# Shaping a two-helix minibinder for GTP pyrophosphokinase

The target is a GTP pyrophosphokinase from Gammaproteobacteria, possibly just one domain of it. The binding site spans a helix, the loop leading into it, neighbouring strands and a short helical turn.

Target sequence: MVVEGVDNLMTHLARCCQPIPGDEIRGYITQGRGISVHRSDCEQLEELSLHAPERIIDTVWGSGFVGSYLLTVRVEAMERSGLLKDITTLLANEKVKVASMKSRSDYKRQIIIMDFDLEVNNVEALARVSKRIEQIKDVMLVKRLG

The binder is a 70-residue minibinder with two helices, starting as: NVEAIIRAIEKEIRILEQYLRYRKDDLKHFEEQAKKNPAYRFFAEEVKKLIRRLRRRLRKLRRILKALQA

Here is the predicted structure of the unmutated complex.
Amino acid sequence: MVVEGVDNLMTHLARCCQPIPGDEIRGYITQGRGISVHRSDCEQLEELSLHAPERIIDTVWGSGFVGSYLLTVRVEAMERSGLLKDITTLLANEKVKVASMKSRSDYKRQIIIMDFDLEVNNVEALARVSKRIEQIKDVMLVKRLG
Amino acid sequence: NVEAIIRAIEKEIRILEQYLRYRKDDLKHFEEQAKKNPAYRFFAEEVKKLIRRLRRRLRKLRRILKALQA
């Protein structure tokens, strides 16, 4: 993490917005120690910037951020035979690991809402997978939570 | 109006029975795939949870319907 042109500072990724490599980010100097890294569009960071603008600092992804990052994607779809099979087959084909899956149904509208905790490498991988999920029949919405 | 409530419950039961068939088919698929790829065991277990929730709601609705028709 490179903060104001200085690398190797103590940083941690904020849980509220779950930033991943490729996201535009900003840092917040915490009261304790270290820098909390947020997405630039994070609502919690915006609130902090109103109260303590002097703690907001420029941040970019440093080199060496390789690996998998966890985030949640919500899929809203019309219920049908094979829906869950189609989604999971796509995720397996894209070699995306699913850490958890939670679902709920709106029986009157015959809609299922699924929250997938996915492991992806960067924003480009997320965008590719999300776009392919949107193309599955009866999928109405795919959005990143956070 | 009791008659409208009965019709609403009967409709929900039909929808849940359809969803239960979907999830049972999903479970069969995931258990088959899990023989080749253990990662599918995760999906099978999650679908089992969905099936249990559907069965619980079906039992509740069927009891309410029986009581309203008695």

All structures and binding effects described here come from a prediction model, not from experiments. Each mutant is built on, and compared with, the best design so far, called the template.

1. L16F, L50F and R53K. Binder L16 rests on target Y107, while L50 and R53 graze target S103. Predicted affinity holds level, and the template stays. F16 keeps the Y107 contact, K53 still grazes S103, and the bulkier F50 settles against target S103 and I112 without evident gain.

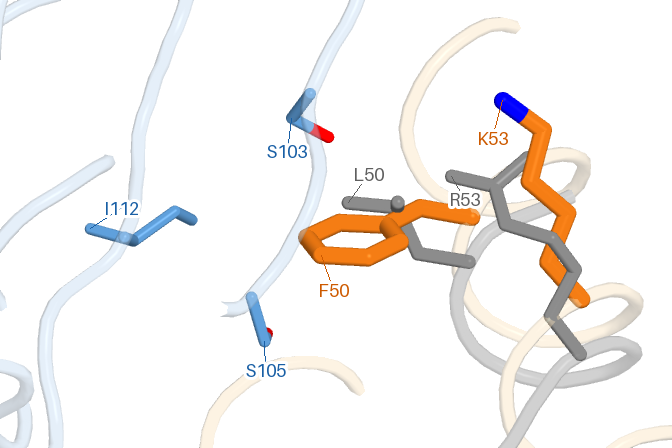
L50F and R53K near target S103, S105 and I112, with old side chains gray, new ones orange and target residues blue. In every panel, a dashed line is a polar contact in that particular model; the text counts only contacts that most of the models share.

2. R23E and F42Y. Binder R23 forms a salt bridge with target E79, and F42 lies along target V98, A99 and S100. By the model, this mutant is far less likely to bind. It has no reliable placement, plausibly because the charge reversal turns attraction to E79 into repulsion.

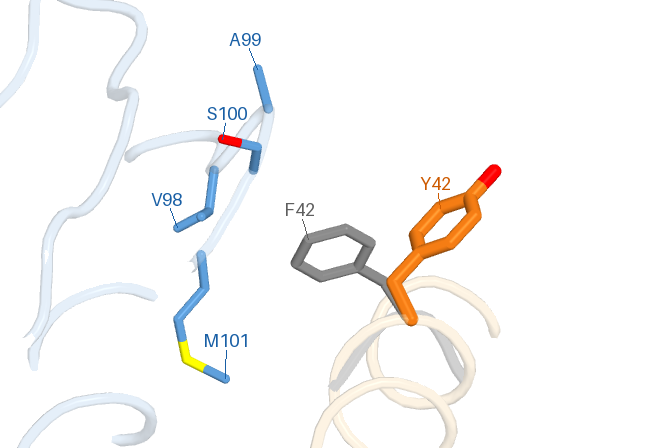
F42Y, overlaid on the template's pose, beside target V98, A99, S100 and M101.

3. F43S and L50T. Binder F43 sits against target T88 and V98, and L50 brushes target S103. Predicted affinity falls steeply. The model cannot place the binder with confidence; small polar side chains probably leave too little hydrophobic surface on helix 2.

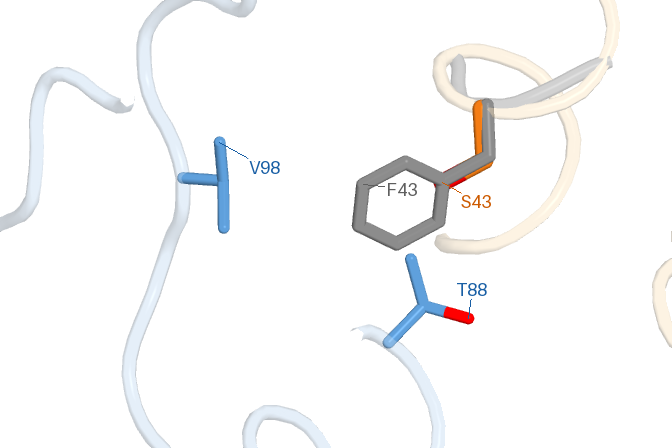
F43S, overlaid on the template's pose, beside target T88 and V98.

4. Y22Q and E46L. Binder Y22 covers target R80 and S81, while E46 leans on target M101. The pair is predicted to be very harmful. No convincing complex emerges, which could reflect losing the ring, the carboxylate or both.

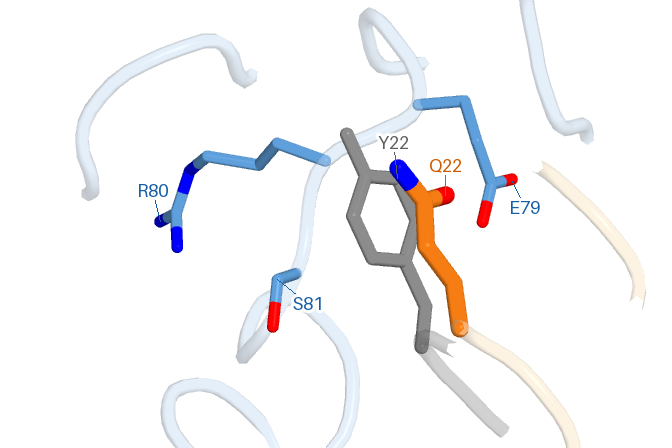
Y22Q beside target E79, R80 and S81.

5. I15L and R23V. Binder I15 skims target Y107 and Q110, and R23 pairs with target E79. Predicted affinity falls sharply. The binder's position becomes uncertain. Valine cannot form the salt bridge, which seems a likelier cause than the conservative I15L.

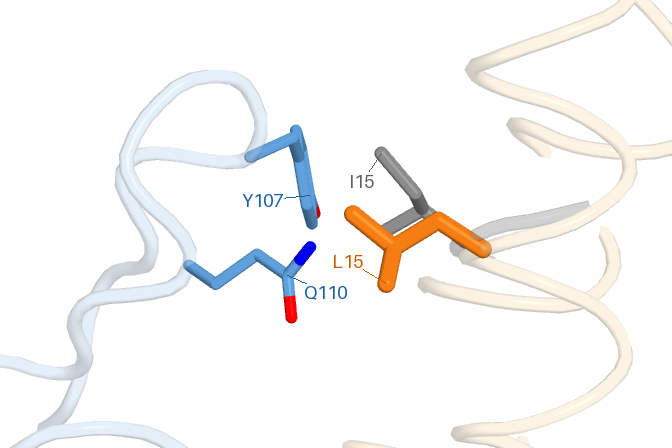
I15L, overlaid on the template's pose, near target Y107 and Q110.

6. L16K, Y19F and F43H. Binder L16 touches target Y107, Y19 spans target E79, Y107 and Q110, and F43 meets target T88 and V98. The model finds binding far less likely. It settles on no trustworthy arrangement, perhaps because two hydrophobic contacts turn polar at once.

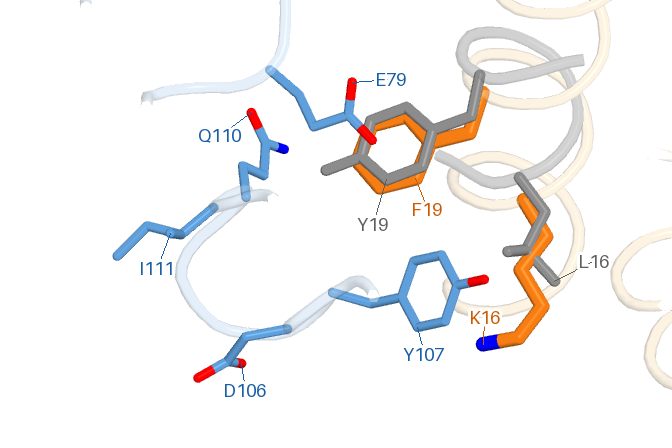
Y19F and L16K among target E79, D106, Y107, Q110 and I111.

7. Y19L and H29Y. Binder Y19 contacts target E79, Y107 and Q110, and H29 lies against target K85. Predicted affinity rises, making this the new template. L19 retains E79 and Y107, while Y29 keeps K85 and adds a hydrogen bond to target T89. Binder I15 now covers Q110, and R23 and D26 reach target L84. Helix 1 may fit more snugly, though neither replacement can be credited alone.

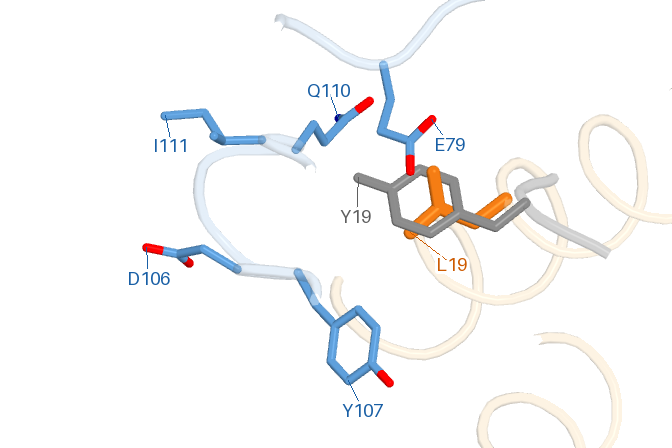
Y19L among target E79, D106, Y107, Q110 and I111.

8. E12R and L19I. Binder E12 just reaches target Y107, and L19 touches target E79 and Y107. The pair is predicted to be harmless but is not kept. R12 rests on Y107 near the like charge of target K108, while I19 loses Y107, so gains and losses may cancel.

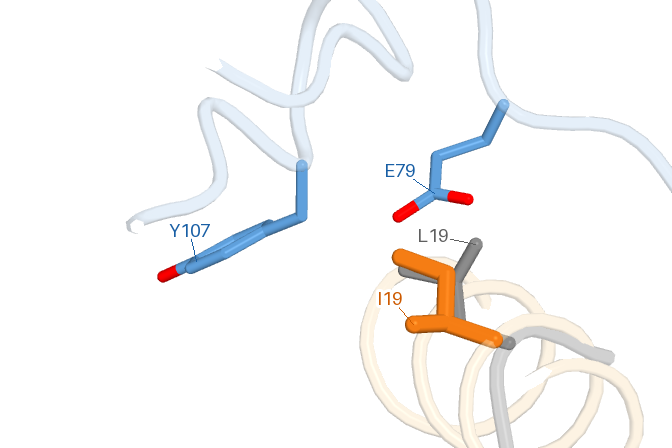
L19I near target E79 and Y107.

9. D25H and L54V. Binder D25 has no lasting target contact, and L54 leans on target Y107. Predicted affinity hardly moves, so the template stands. H25 stays free, V54 still meets Y107, and binder R57 joins it. A smaller hydrophobic side chain apparently suffices.

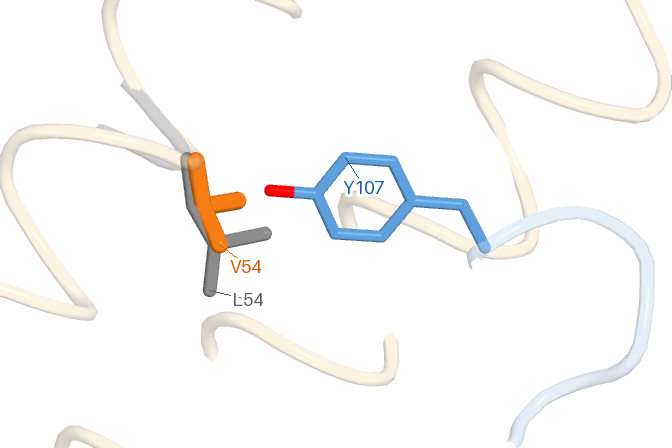
L54V beside target Y107.

10. Y22W and F43I. Binder Y22 lies over target E79, R80 and S81, and F43 touches target T88 and V98. This mutant is more likely to bind, by the model, and becomes the template. W22 covers the same loop with a broader ring, while I43 keeps only T88. Binder E46 gains contact with target K102 and hydrogen bonds to the backbone and side chain of target S103. These may outweigh the losses, which include the bond from binder Y29 to target T89.

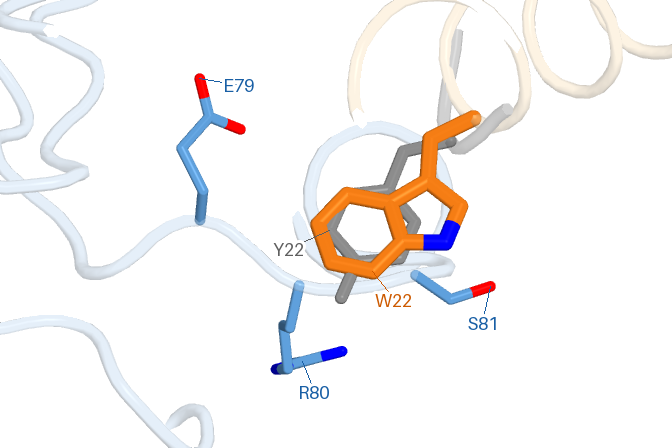
Y22W beside target E79, R80 and S81.

11. L19M, Y29L and V47E. Binder L19 meets target E79 and Y107, Y29 rests on target K85, and V47 grazes target L84. Together they are predicted to be severely harmful. No dependable complex forms in the model. A charge beside hydrophobic L84 is one suspect, but the other replacements could contribute.

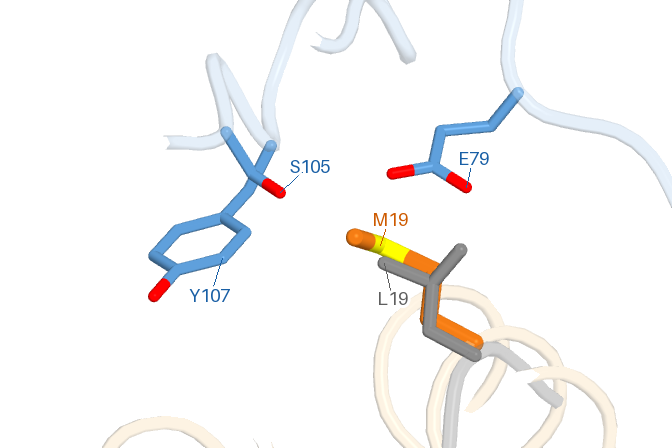
L19M near target E79, S105 and Y107.

12. R23E and Y40L. Binder R23 bridges to target E79, while Y40 now only brushes target T88 and A92. Predicted affinity falls a long way. E23 sits close to the negative E79, L40 has no stable contact, and binder I43 loses target T88. Repulsion is the likely problem, consistent with mutant 2.

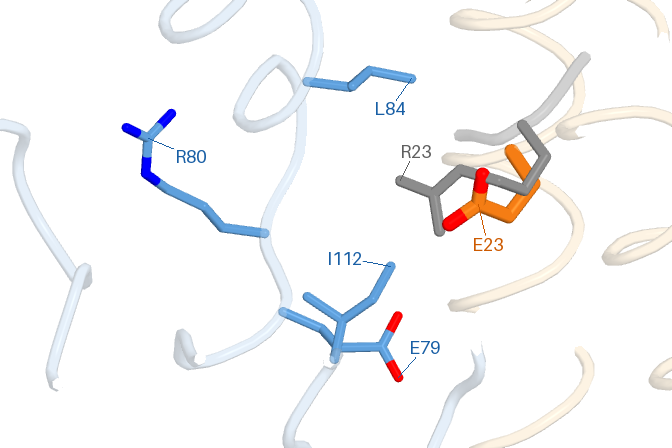
R23E among target E79, R80, L84 and I112.

13. F42N, L50M and L54I. Binder F42 now only skims target V98 and A99, L50 grazes target S103, and L54 touches target Y107. The set is predicted to be helpful and is carried forward. N42 hydrogen-bonds to the A99 backbone, M50 reaches target I112, and I54 keeps Y107. Binder R53 also gains a hydrogen bond to S103, I43 picks up V98, and E12 meets target K108. An amide may suit the exposed strand better than a loosely held ring, though its effect is not isolated.

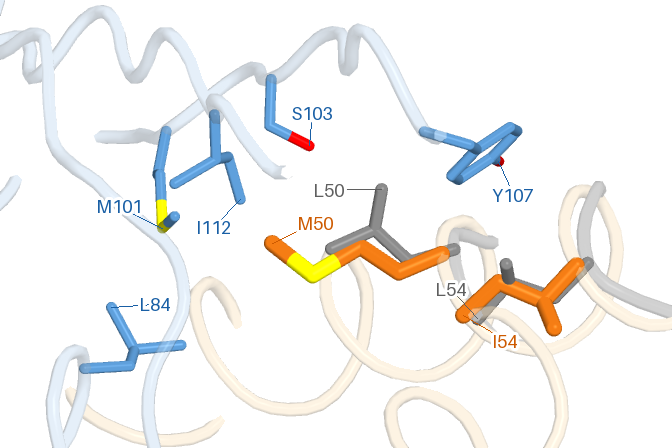
L50M and L54I with target L84, M101, S103, Y107 and I112.

14. K49R and R56K. Neither binder residue holds a lasting contact with the target. By the model, binding is about as likely as before, and the template stays. R49 just brushes target M101 and K56 remains free, so these charge-preserving replacements probably alter little.

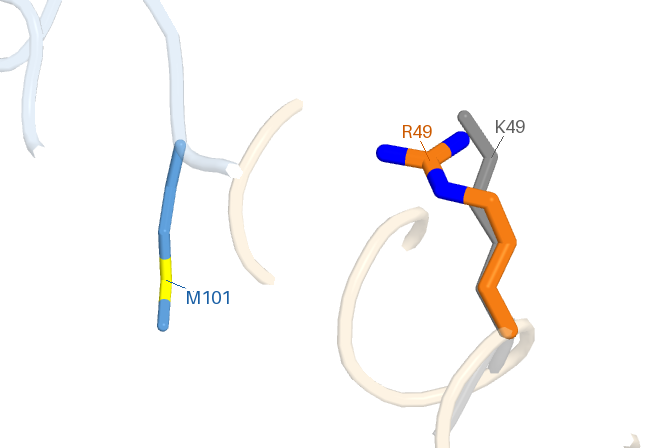
K49R near target M101.

15. Q18R and A39S. Binder Q18 lightly touches target Q110, as A39 does target V98. Predicted affinity is essentially unchanged, and neither is kept. R18 hydrogen-bonds to Q110 and S39 skims target K97 and V98. Competition from water may make such a peripheral bond worth little.

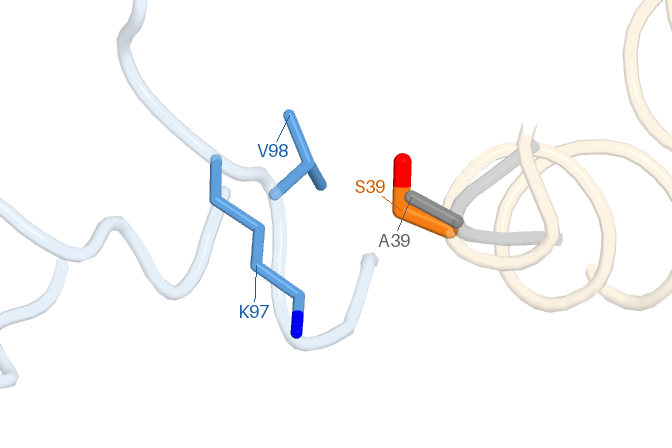
A39S near target K97 and V98.

16. L16I and E46R. Binder L16 rests on target Y107, while E46 lies along target M101 and K102 and hydrogen-bonds to S103. The model makes this mutant less likely to bind. I16 keeps Y107. R46 bonds to the M101 backbone but gives up K102 and S103, and binder N42 loses its bond to target A99. Arginine probably cannot replace glutamate as a hydrogen bond acceptor.

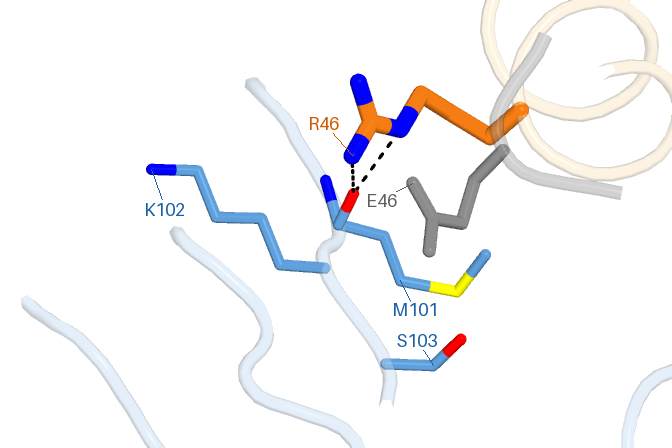
E46R beside target M101, K102 and S103.

17. N37S and Q69K. Binder N37, in the loop, and Q69, at the end of helix 2, make no sustained target contact. The replacements are predicted to be harmless and are not adopted. The new residues also stay off the target, which presumably explains the result.

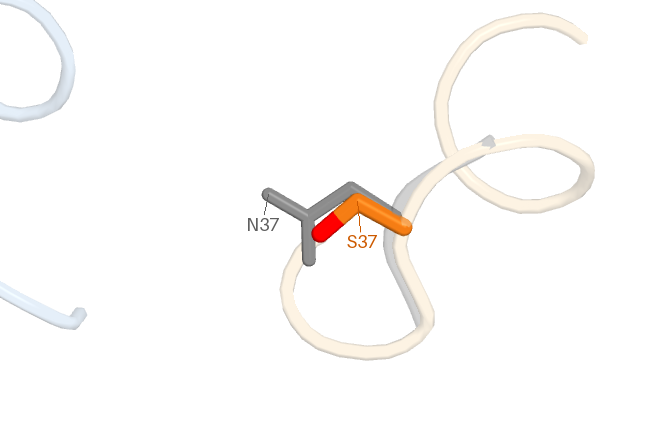
N37S, with no target residue close enough to draw.

18. E12D, L16F and E46Q. Binder E12 touches target K108, L16 meets target Y107, and E46 engages target M101, K102 and S103. Predicted affinity falls. D12 gains a salt bridge with K108 and F16 keeps Y107, but Q46 holds only M101. Binder N42 and R53 lose their bonds to the target backbone, and I54 leaves Y107. As in mutant 16, losing the carboxylate may loosen the network along the strand.

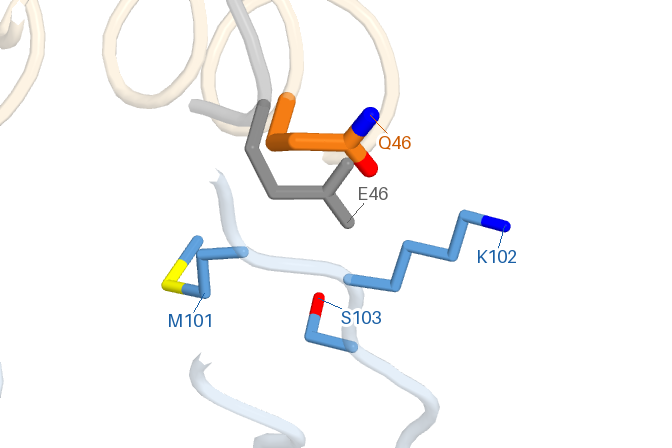
E46Q beside target M101, K102 and S103.

19. Q18R and K49R. Binder Q18 grazes target Q110, and K49 has no regular partner on the target. Predicted affinity stays about level, leaving the template in place. R18 again bonds to Q110 and R49 brushes target M101, suggesting that these rim contacts add little.

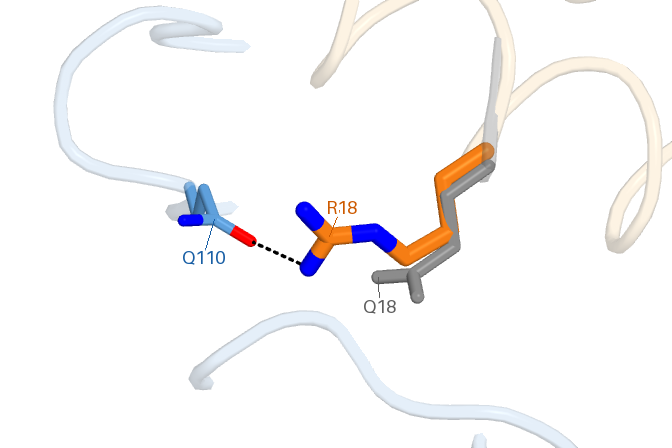
Q18R beside target Q110.

The best design is mutant 13, which carries Y19L, Y22W, H29Y, F42N, F43I, L50M and L54I. By the model, it is far more likely to bind than the starting design, and its interface is predicted with confidence.

Final sequence: NVEAIIRAIEKEIRILEQLLRWRKDDLKYFEEQAKKNPAYRNIAEEVKKMIRRIRRRLRKLRRILKALQA

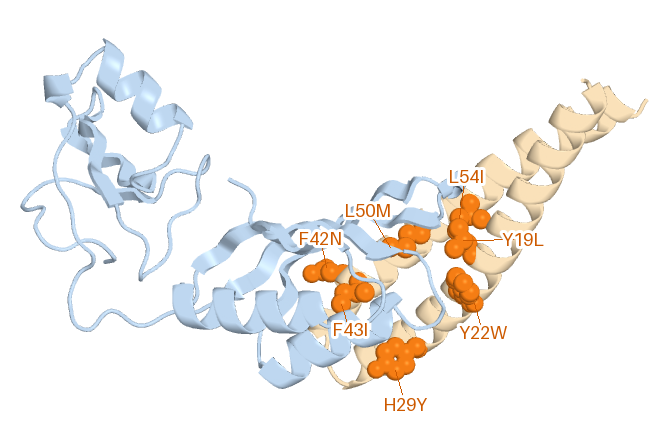
The final complex, with the target pale blue, the binder pale orange and side chains that differ from the start as orange spheres.

Replacements always come in groups here, so preferences at single positions are inferences. On helix 1, the predictions favor R23 opposite target E79, a large aromatic at 22 over the target's E79–S81 loop, and hydrophobic residues at 16 and 19 near target Y107. Aromatic Y29 and F30 cover the target helix around K85, although F30 is never varied.

On helix 2, they favor hydrogen-bonding side chains along the target strand: N42 for the backbone of target A99, and E46 and R53 for target S103. Hydrophobic residues complete the face, with 43 on target T88 and V98, 50 on I112 and 54 on Y107.

The predictions argue against replacing binder R23 or E46, making 43 polar and, less clearly, putting a charge at 16 or 47. The replacements tried at peripheral binder positions such as 18, 25, 49 and 56 bring no predicted gain.